# Designing an antibody against an Rrf2 family regulator

The starting design is an antibody Fv set against an Rrf2 family transcriptional regulator from Spirochaetota. All structures and changes in binding described here are computed, and none is measured.

Target sequence: MKMKLSTRTRYGLRMLIALAKKFNQGPYQISEISRLEEISEKYLGQISIILRNNGIIESTRGSQGGFYLTKDPALLNLKDIVEILEGDISLVSCSDINGECNRTSQCVTKDIWEEVNNAIKSTLSKYTLQDIVDLSNTKDGEMFYI

Starting design: VH: DVQLQESGPSLVKPSQTLSLTCSVTGDSITGGLWSWIRKFPGNRLEYMGYVSYLGFTYYNPSLKSRISITRDTSKNQYYLDLNSVTTEDTATYYCANLQNNYWGQGTLVTVSA VL: DIVLTQSPATLSVTPGNSVSLSCRASQSIRRMLHWYQQKSHESPRLLIKYADELASGIPSRFRGRGRGTRFRLSINSVETEDFGMYFCQQYQRRNYTFGGGTKLEIK

A model of the two together, with the target as the first chain:
Amino acid sequence: MKMKLSTRTRYGLRMLIALAKKFNQGPYQISEISRLEEISEKYLGQISIILRNNGIIESTRGSQGGFYLTKDPALLNLKDIVEILEGDISLVSCSDINGECNRTSQCVTKDIWEEVNNAIKSTLSKYTLQDIVDLSNTKDGEMFYI
Amino acid sequence: DVQLQESGPSLVKPSQTLSLTCSVTGDSITGGLWSWIRKFPGNRLEYMGYVSYLGFTYYNPSLKSRISITRDTSKNQYYLDLNSVTTEDTATYYCANLQNNYWGQGTLVTVSA
Amino acid sequence: DIVLTQSPATLSVTPGNSVSLSCRASQSIRRMLHWYQQKSHESPRLLIKYADELASGIPSRFRGRGRGTRFRLSINSVETEDFGMYFCQQYQRRNYTFGGGTKLEIK
């Protein structure tokens, strides 16, 4: 069980915020994202594979190449983004695996953690990537508050 | 099970402000595009804008100087204010959440003297 | 703004026959296009999302296809409840514009 977001999730979200700020302004070069966000090109490359495999971003080739979002950031739900980058959000493995745990259904602790998991997912589903961009354009929008 | 319902006046005089309320029931407001859309006589649809859960807005540039979309999460409602209306603003107004494809039934607002 | 041009404006068809409606975008919208049906005095009903995904509860006689700038909605063996207005809407970028609509009417 992990109680904090991974570096991949935090940096992946920063990459997506950068792409969202330039949505429909053409591809954003990985070297430029790396310089502005202070994340290595190698690590951004690793993150981009995950995001591209899940259809969140695409790439273009050539001297004018780079990455871009595949849809409007106002349509990208934060819960989905976090699940792509972090994996299934779960405090206990039993609640994550469709009841694969063979423990009795009377485990009160399991029910409590499922309730917490559902609250986390519900809260994340209230926000879009555009909301994070808009929040980051104010003083209170930095990812580490999430 | 989520329902959206428009409410407000059906008749507004030119130069006044058209004010509508969208009440959301059956679930809490979620992220996405809490939108207003209108249908003119002749069946032309126009996207007007949205408000987000955090209160950030987007407005159709053709309406930007006249439109305000706000929300009250404690009442699970969001609102349209359209200033300085003319007869060309006569339309059926819909509230909608485009991310989840929820639509209200629509309310006809006529602008006439 | 991205302009969506729907054609034809009106399409007359005998029930049982098949039809195809067109929506053209002024620039690439990839697959970010939805199709709606709107009958008199009703709100729009989502038929197809993302160009070719059938919305929940929509009969399989409806089929969407296309990408980029050219999109089509097909209705196989039109039924009497299918008559009404059909709109496309793009979701590629804000302002999320609609097409002018196609009226499907009985021949």

Residues are numbered sequentially along each chain, without an antibody numbering scheme.

The heavy chain lies mainly against the target's helices. In CDR-H2, Tyr53 and Leu54 cover target Tyr127, Ser52 hydrogen-bonds to Asp131, and Phe56 rests on Asp134 and Leu135. Heavy-chain Leu33, Tyr50 and Gln99 gather around target Ala74 and Leu75. The light chain reaches the neighboring loops, where Arg94 and Tyr96 of CDR-L3 hold target Asp72 and Arg93 lies against Phe23 and Asn24. This design is the current lead until another outperforms it.

## 1. What do heavy-chain p.Phe56Trp and p.Gln99Glu do together?

Predicted affinity falls sharply, and the current lead stays. In the lead, Phe56 lies on target Asp134 and Leu135, while Gln99 hydrogen-bonds to the backbone of Leu75. Tryptophan needs more room, and glutamate lacks the amide that can donate a hydrogen bond. Either could be costly, but the design has no reliable pose to show which.

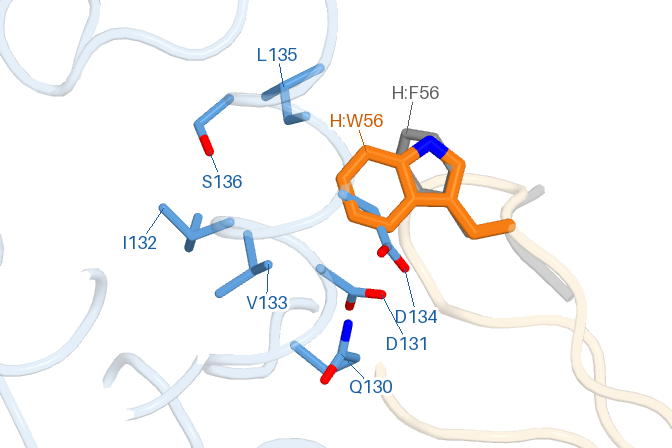
Heavy-chain p.Phe56Trp overlaid on the earlier pose near target Asp134 and Leu135, with the old side chain gray, the new one orange and target residues blue. Each close-up shows one of several predicted models, with close polar atoms joined by dashes; the text goes by what most predictions agree on, which may be fewer bonds.

## 2. How does the design fare with heavy-chain p.Thr30Gly and p.Leu54Asn?

It suffers a large fall in predicted affinity and is dropped. Thr30 only grazes target Lys126, whereas Leu54 sits against Tyr127. Asparagine offers that ring a polar amide in place of a hydrocarbon, and glycine may loosen CDR-H1. Both explanations are inferences, since the new complex cannot be placed with confidence.

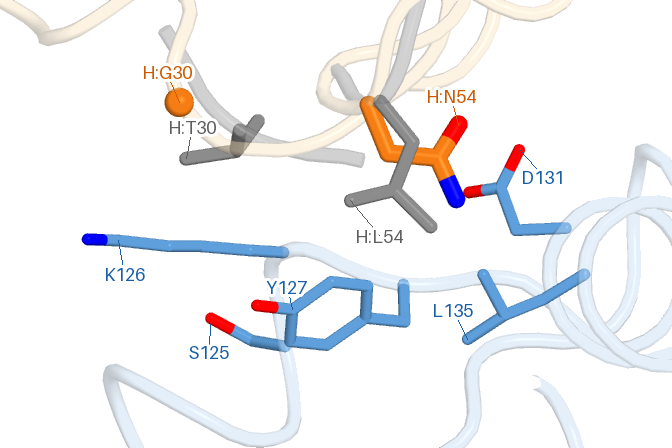
Heavy-chain p.Leu54Asn and p.Thr30Gly overlaid on the earlier pose beside target Lys126 and Tyr127.

## 3. What follows from heavy-chain p.Gly31Asp with p.Phe56Met?

Predicted affinity falls steeply, so neither edit is kept. Gly31 brushes target Ser125 and Lys126, where an added side chain might crowd the helix. Methionine stays hydrophobic but gives up the flat ring that Phe56 lays on Asp134 and Leu135. No dependable pose emerges, and the two effects cannot be separated.

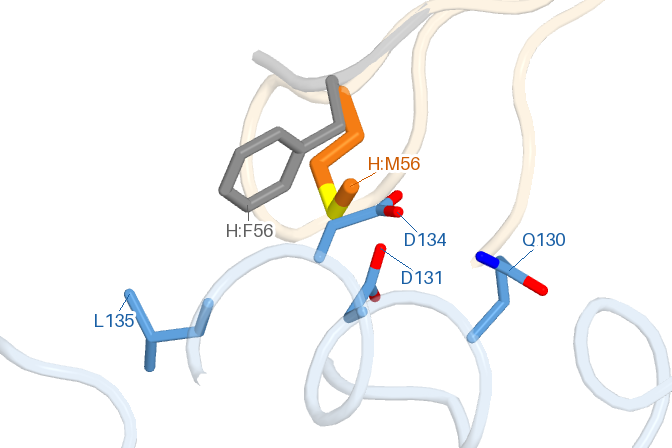
Heavy-chain p.Phe56Met overlaid on the earlier pose, with target Asp131, Asp134 and Leu135.

## 4. What happens with heavy-chain p.Leu54Phe and light-chain p.Tyr91Phe?

The current lead holds, because predicted affinity falls a long way. Leu54 contacts target Tyr127 and Tyr91 contacts Leu75 in the lead. Both replacements look conservative, one enlarging a hydrophobic group and the other removing a hydroxyl. Yet the pose becomes uncertain, and the known contacts do not explain so large a loss.

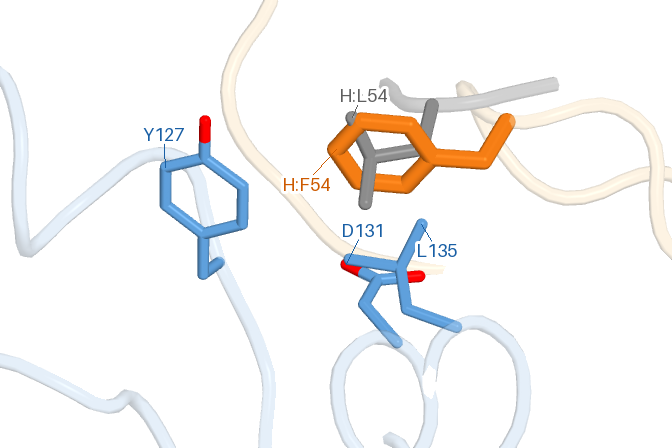
Heavy-chain p.Leu54Phe with target Tyr127, Asp131 and Leu135.

## 5. Where do heavy-chain p.Tyr50Ala and p.Tyr53Pro take the design?

Predicted affinity falls, and the design is set aside. Tyr50 covers target Ala74, while Tyr53 hydrogen-bonds to Lys126 and lies along Lys126 and Tyr127. Removing both rings probably strips away useful surface, and proline may also bend CDR-H2. The new arrangement is too uncertain to check this.

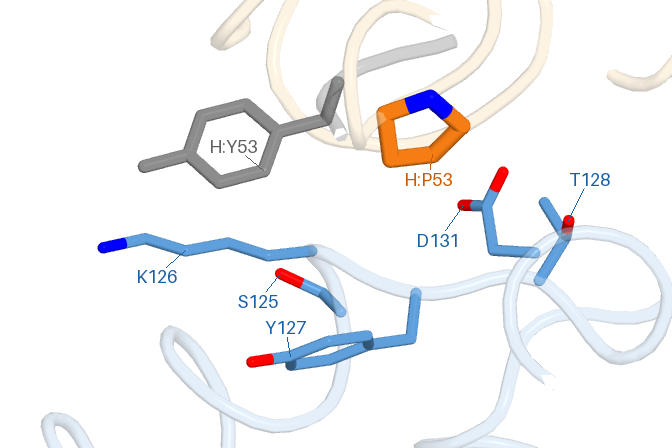
Heavy-chain p.Tyr53Pro with target Ser125, Lys126 and Tyr127.

## 6. What does heavy-chain p.Phe56Val do alone?

This edit brings a large fall in predicted affinity and is not kept. The design has no trustworthy pose, but here the loss belongs to one position. Valine is short and branches near the backbone, so it probably cannot span target Asp134 and Leu135 as the ring does. Hydrophobicity alone seems insufficient.

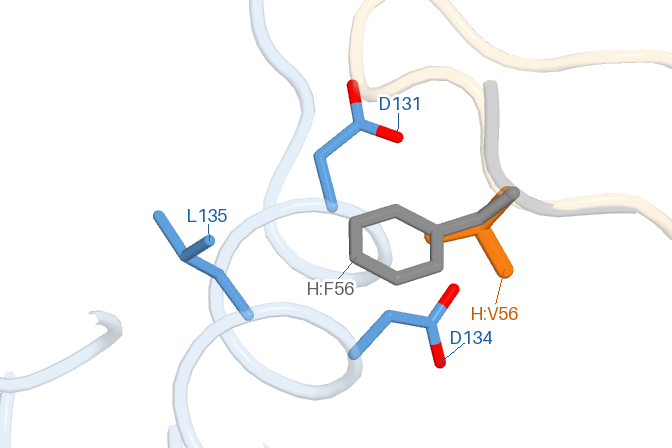
Heavy-chain p.Phe56Val overlaid on the earlier pose near target Asp134 and Leu135.

## 7. What comes of heavy-chain p.Thr30Ser and p.Gln99Ile with light-chain p.Arg93Glu?

Predicted affinity rises, and all three edits enter the current lead. Ser30 settles against target Lys126, which threonine only grazed. Ile99 trades a hydrogen bond to the backbone of Leu75 for packing against that residue, a natural match of hydrophobic side chains. Glu93 hydrogen-bonds to Asn24, where arginine lay against Phe23 and Asn24.

Elsewhere, light-chain Arg30 gains a hydrogen bond to the target's Thr70 backbone, light-chain Gln92 gains one to Asn24, and light-chain Tyr50 meets Lys71. With so much changing, no single edit can take the credit.

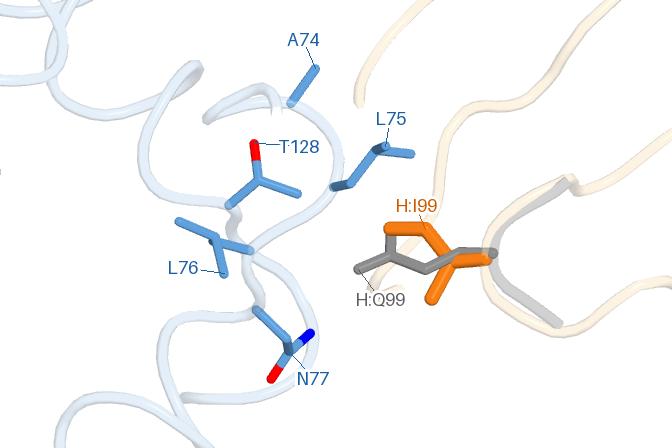
Heavy-chain p.Gln99Ile with target Ala74, Leu75 and Asn77.

## 8. How do heavy-chain p.Ser52Ala and light-chain p.Arg30Leu affect the design?

Predicted affinity falls far below that of the current lead, which stays. Ser52 hydrogen-bonds to target Asp131, and Arg30 both touches Thr70 and bonds to its backbone. Neither replacement side chain can donate a hydrogen bond, which plausibly leaves those target groups without partners. No firm pose is available to confirm it.

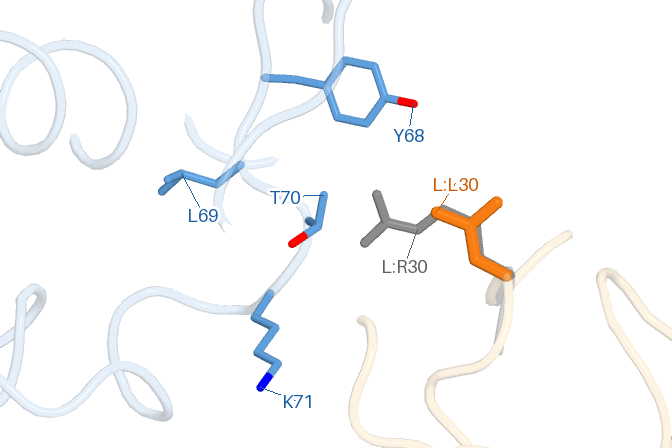
Light-chain p.Arg30Leu overlaid on the earlier pose beside target Tyr68, Thr70 and Lys71.

## 9. What is the effect of heavy-chain p.Phe56Leu?

The fall in predicted affinity is large, and Phe56 is retained. Leucine reaches further than valine, yet this design also lacks a convincing pose. The surface formed by target Asp134 and Leu135 appears to prefer a broad, flat ring to a branched aliphatic group.

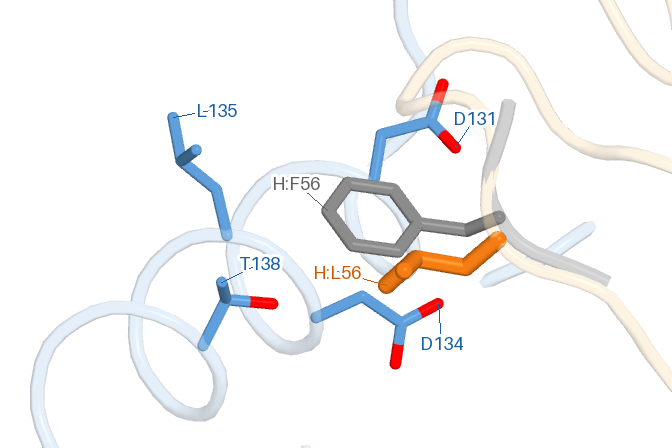
Heavy-chain p.Phe56Leu overlaid on the earlier pose, with target Asp134, Leu135 and Thr138.

## 10. What about heavy-chain p.Ser52Leu with p.Phe56Tyr?

Predicted affinity falls heavily, and both edits are discarded. Leucine puts nonpolar bulk where Ser52 bonds to target Asp131. Tyrosine preserves the ring that meets Asp134 and Leu135 but adds a hydroxyl. With the pose unresolved and Ser52 also changed, the result says little about tyrosine itself.

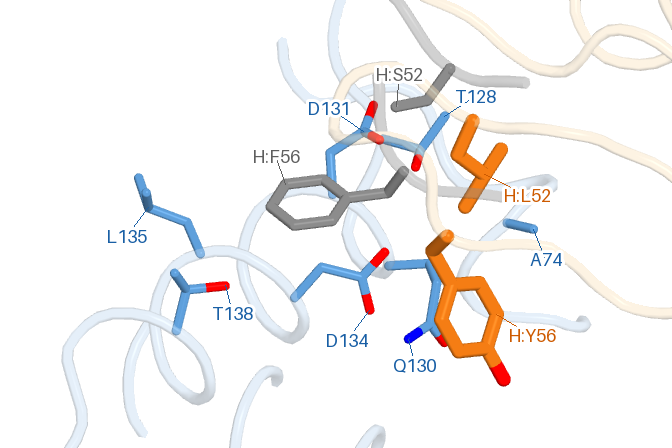
Heavy-chain p.Phe56Tyr and p.Ser52Leu with target Asp131, Asp134 and Leu135.

## 11. What does heavy-chain p.Ile29Asp change?

Predicted affinity rises, making this design the current lead. Ile29 has no steady contact with the target, whereas Asp29 forms a backbone hydrogen bond to Ser125. Heavy-chain Gly31 meanwhile loses its backbone bonds to Ser125 and Lys126. In the light chain, Met32 gains contact with target Thr70 and Gln92 adds a backbone bond to Asn24, while Arg30 loses its bond to Thr70.

The gain belongs to this edit, but it may come from CDR-H1 reseating on the helix more than from the new charge.

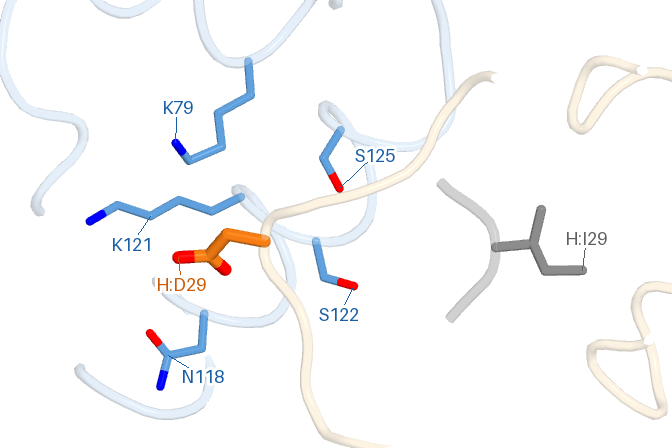
Heavy-chain p.Ile29Asp, with the old binder overlaid on the new pose, near target Lys121, Ser122 and Ser125.

## 12. How do light-chain p.Met32Asn and p.Glu93Arg play out?

The pair becomes part of the current lead as predicted affinity rises. Met32 simply rests on target Thr70, while Asn32 hydrogen-bonds to its backbone, a job well suited to a small amide. Glu93 has only a faint contact with Asn24 by this stage, and the restored arginine lies against it.

Either edit may drive the gain. The return to arginine does show that glutamate is not essential for improving on the start.

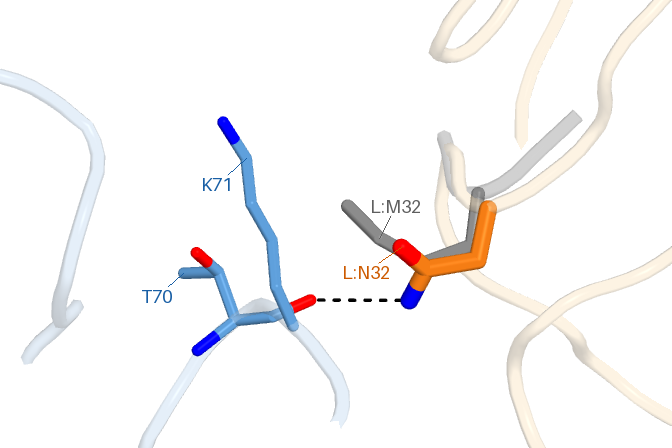
Light-chain p.Met32Asn with target Thr70 and Lys71.

## 13. What results from heavy-chain p.Leu33Ala with light-chain p.Arg30Ile and p.Tyr96Asn?

Predicted affinity falls, leaving the current lead in place. Ala33 loses the contact leucine makes with target Ala74. Ile30 lies on Thr70, whereas arginine lies on Tyr68. Asn96 merely brushes Leu75, giving up tyrosine's hydrogen bond to Asp72 and its packing on Asp72 and Leu75.

Heavy-chain Tyr53 gains a bond to target Lys126, and light-chain Arg94 gains a backbone bond to Asp72 and contact with Ala74. However, heavy-chain Asp29 lets go of Ser125, heavy-chain Leu54 of Asp131, and light-chain Arg93 of Asn24. Thinner coverage of target Asp72, Ala74 and Leu75 is a plausible cause of the fall.

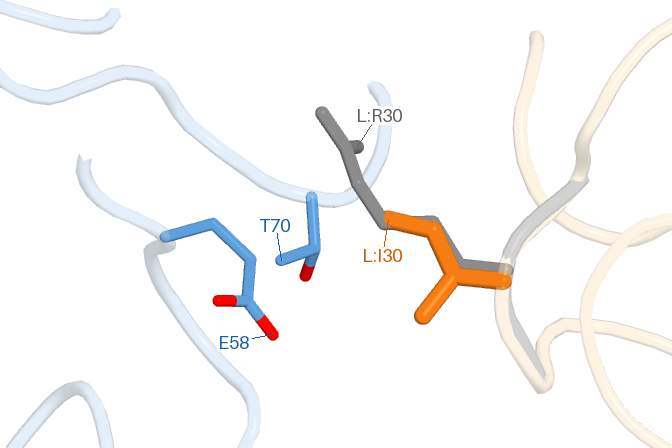
Light-chain p.Arg30Ile, with the old binder overlaid on the new pose, beside target Glu58 and Thr70.

## 14. How does heavy-chain p.Phe56Leu fare in the current lead?

Predicted affinity falls, though less severely than in design 9, and the edit is rejected. This time a pose holds: leucine still meets target Asp134 but misses Leu135. Heavy-chain Ser28 also loses its backbone bond to Ser122. This supports the inference that the ring is valuable for spanning Asp134 and Leu135.

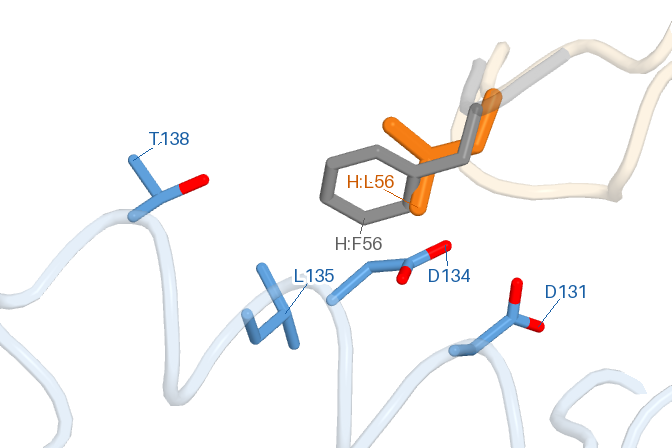
Heavy-chain p.Phe56Leu with target Asp131, Asp134 and Leu135.

## 15. What do heavy-chain p.Ser52Tyr and p.Tyr53Trp do alongside light-chain p.Arg93Gln?

Predicted affinity falls sharply, so the current lead stands. Ser52 bonds to target Asp131, Tyr53 lies on Lys126 and Tyr127, and Arg93 meets Asn24. Enlarging adjacent CDR-H2 residues could crowd the target, while glutamine removes a charge from CDR-L3. Without a credible pose, the cause remains open.

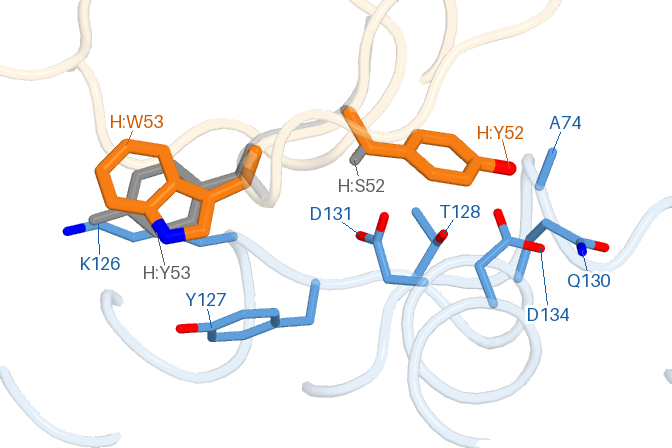
Heavy-chain p.Ser52Tyr and p.Tyr53Trp with target Lys126, Tyr127 and Asp131.

## What does this target want from a binder?

Design 12 is the best overall, with a confidently modelled interface and predicted affinity far above the start. It carries heavy-chain p.Ile29Asp, p.Thr30Ser and p.Gln99Ile, plus light-chain p.Met32Asn.

Final design: VH: DVQLQESGPSLVKPSQTLSLTCSVTGDSDSGGLWSWIRKFPGNRLEYMGYVSYLGFTYYNPSLKSRISITRDTSKNQYYLDLNSVTTEDTATYYCANLINNYWGQGTLVTVSA VL: DIVLTQSPATLSVTPGNSVSLSCRASQSIRRNLHWYQQKSHESPRLLIKYADELASGIPSRFRGRGRGTRFRLSINSVETEDFGMYFCQQYQRRNYTFGGGTKLEIK

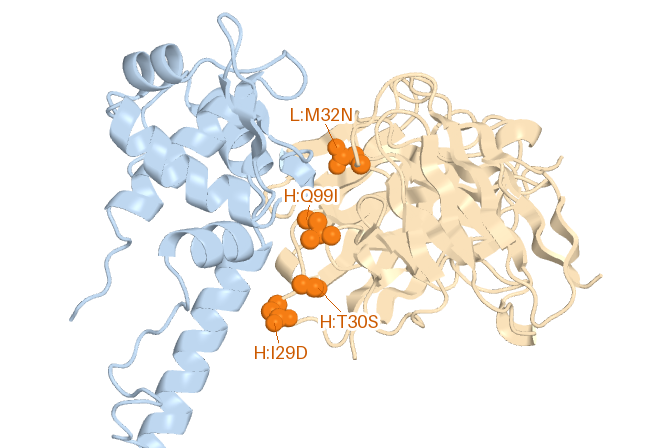
The whole final complex, with the target pale blue, the binder pale orange and side chains that differ from the start as orange spheres.

The predictions favor keeping CDR-H2 intact. The firmest case is heavy-chain Phe56, whose ring spans target Asp134 and Leu135. They also favor a small hydrogen-bond donor at heavy-chain 52 for Asp131, and Tyr53 and Leu54 over Tyr127, although those positions change only alongside others. In CDR-H1, Asp29 is favored over isoleucine beside target Ser122 and Ser125.

Around target Ala74 and Leu75, the best design uses hydrophobic and aromatic side chains: heavy-chain Leu33, Tyr50 and Ile99, and light-chain Tyr91 and Tyr96. The target's loops receive polar partners from the light chain, with Asn32 at the Thr70 backbone, Gln92 and Arg93 at Asn24, and an Arg94 salt bridge and Tyr96 hydrogen bond at Asp72.

The predictions argue most directly against valine or leucine at heavy-chain 56. More tentatively, they disfavor adding bulk to CDR-H2, removing the hydroxyl of heavy-chain Ser52, or shrinking the side chains that cover target Asp72, Ala74 and Leu75.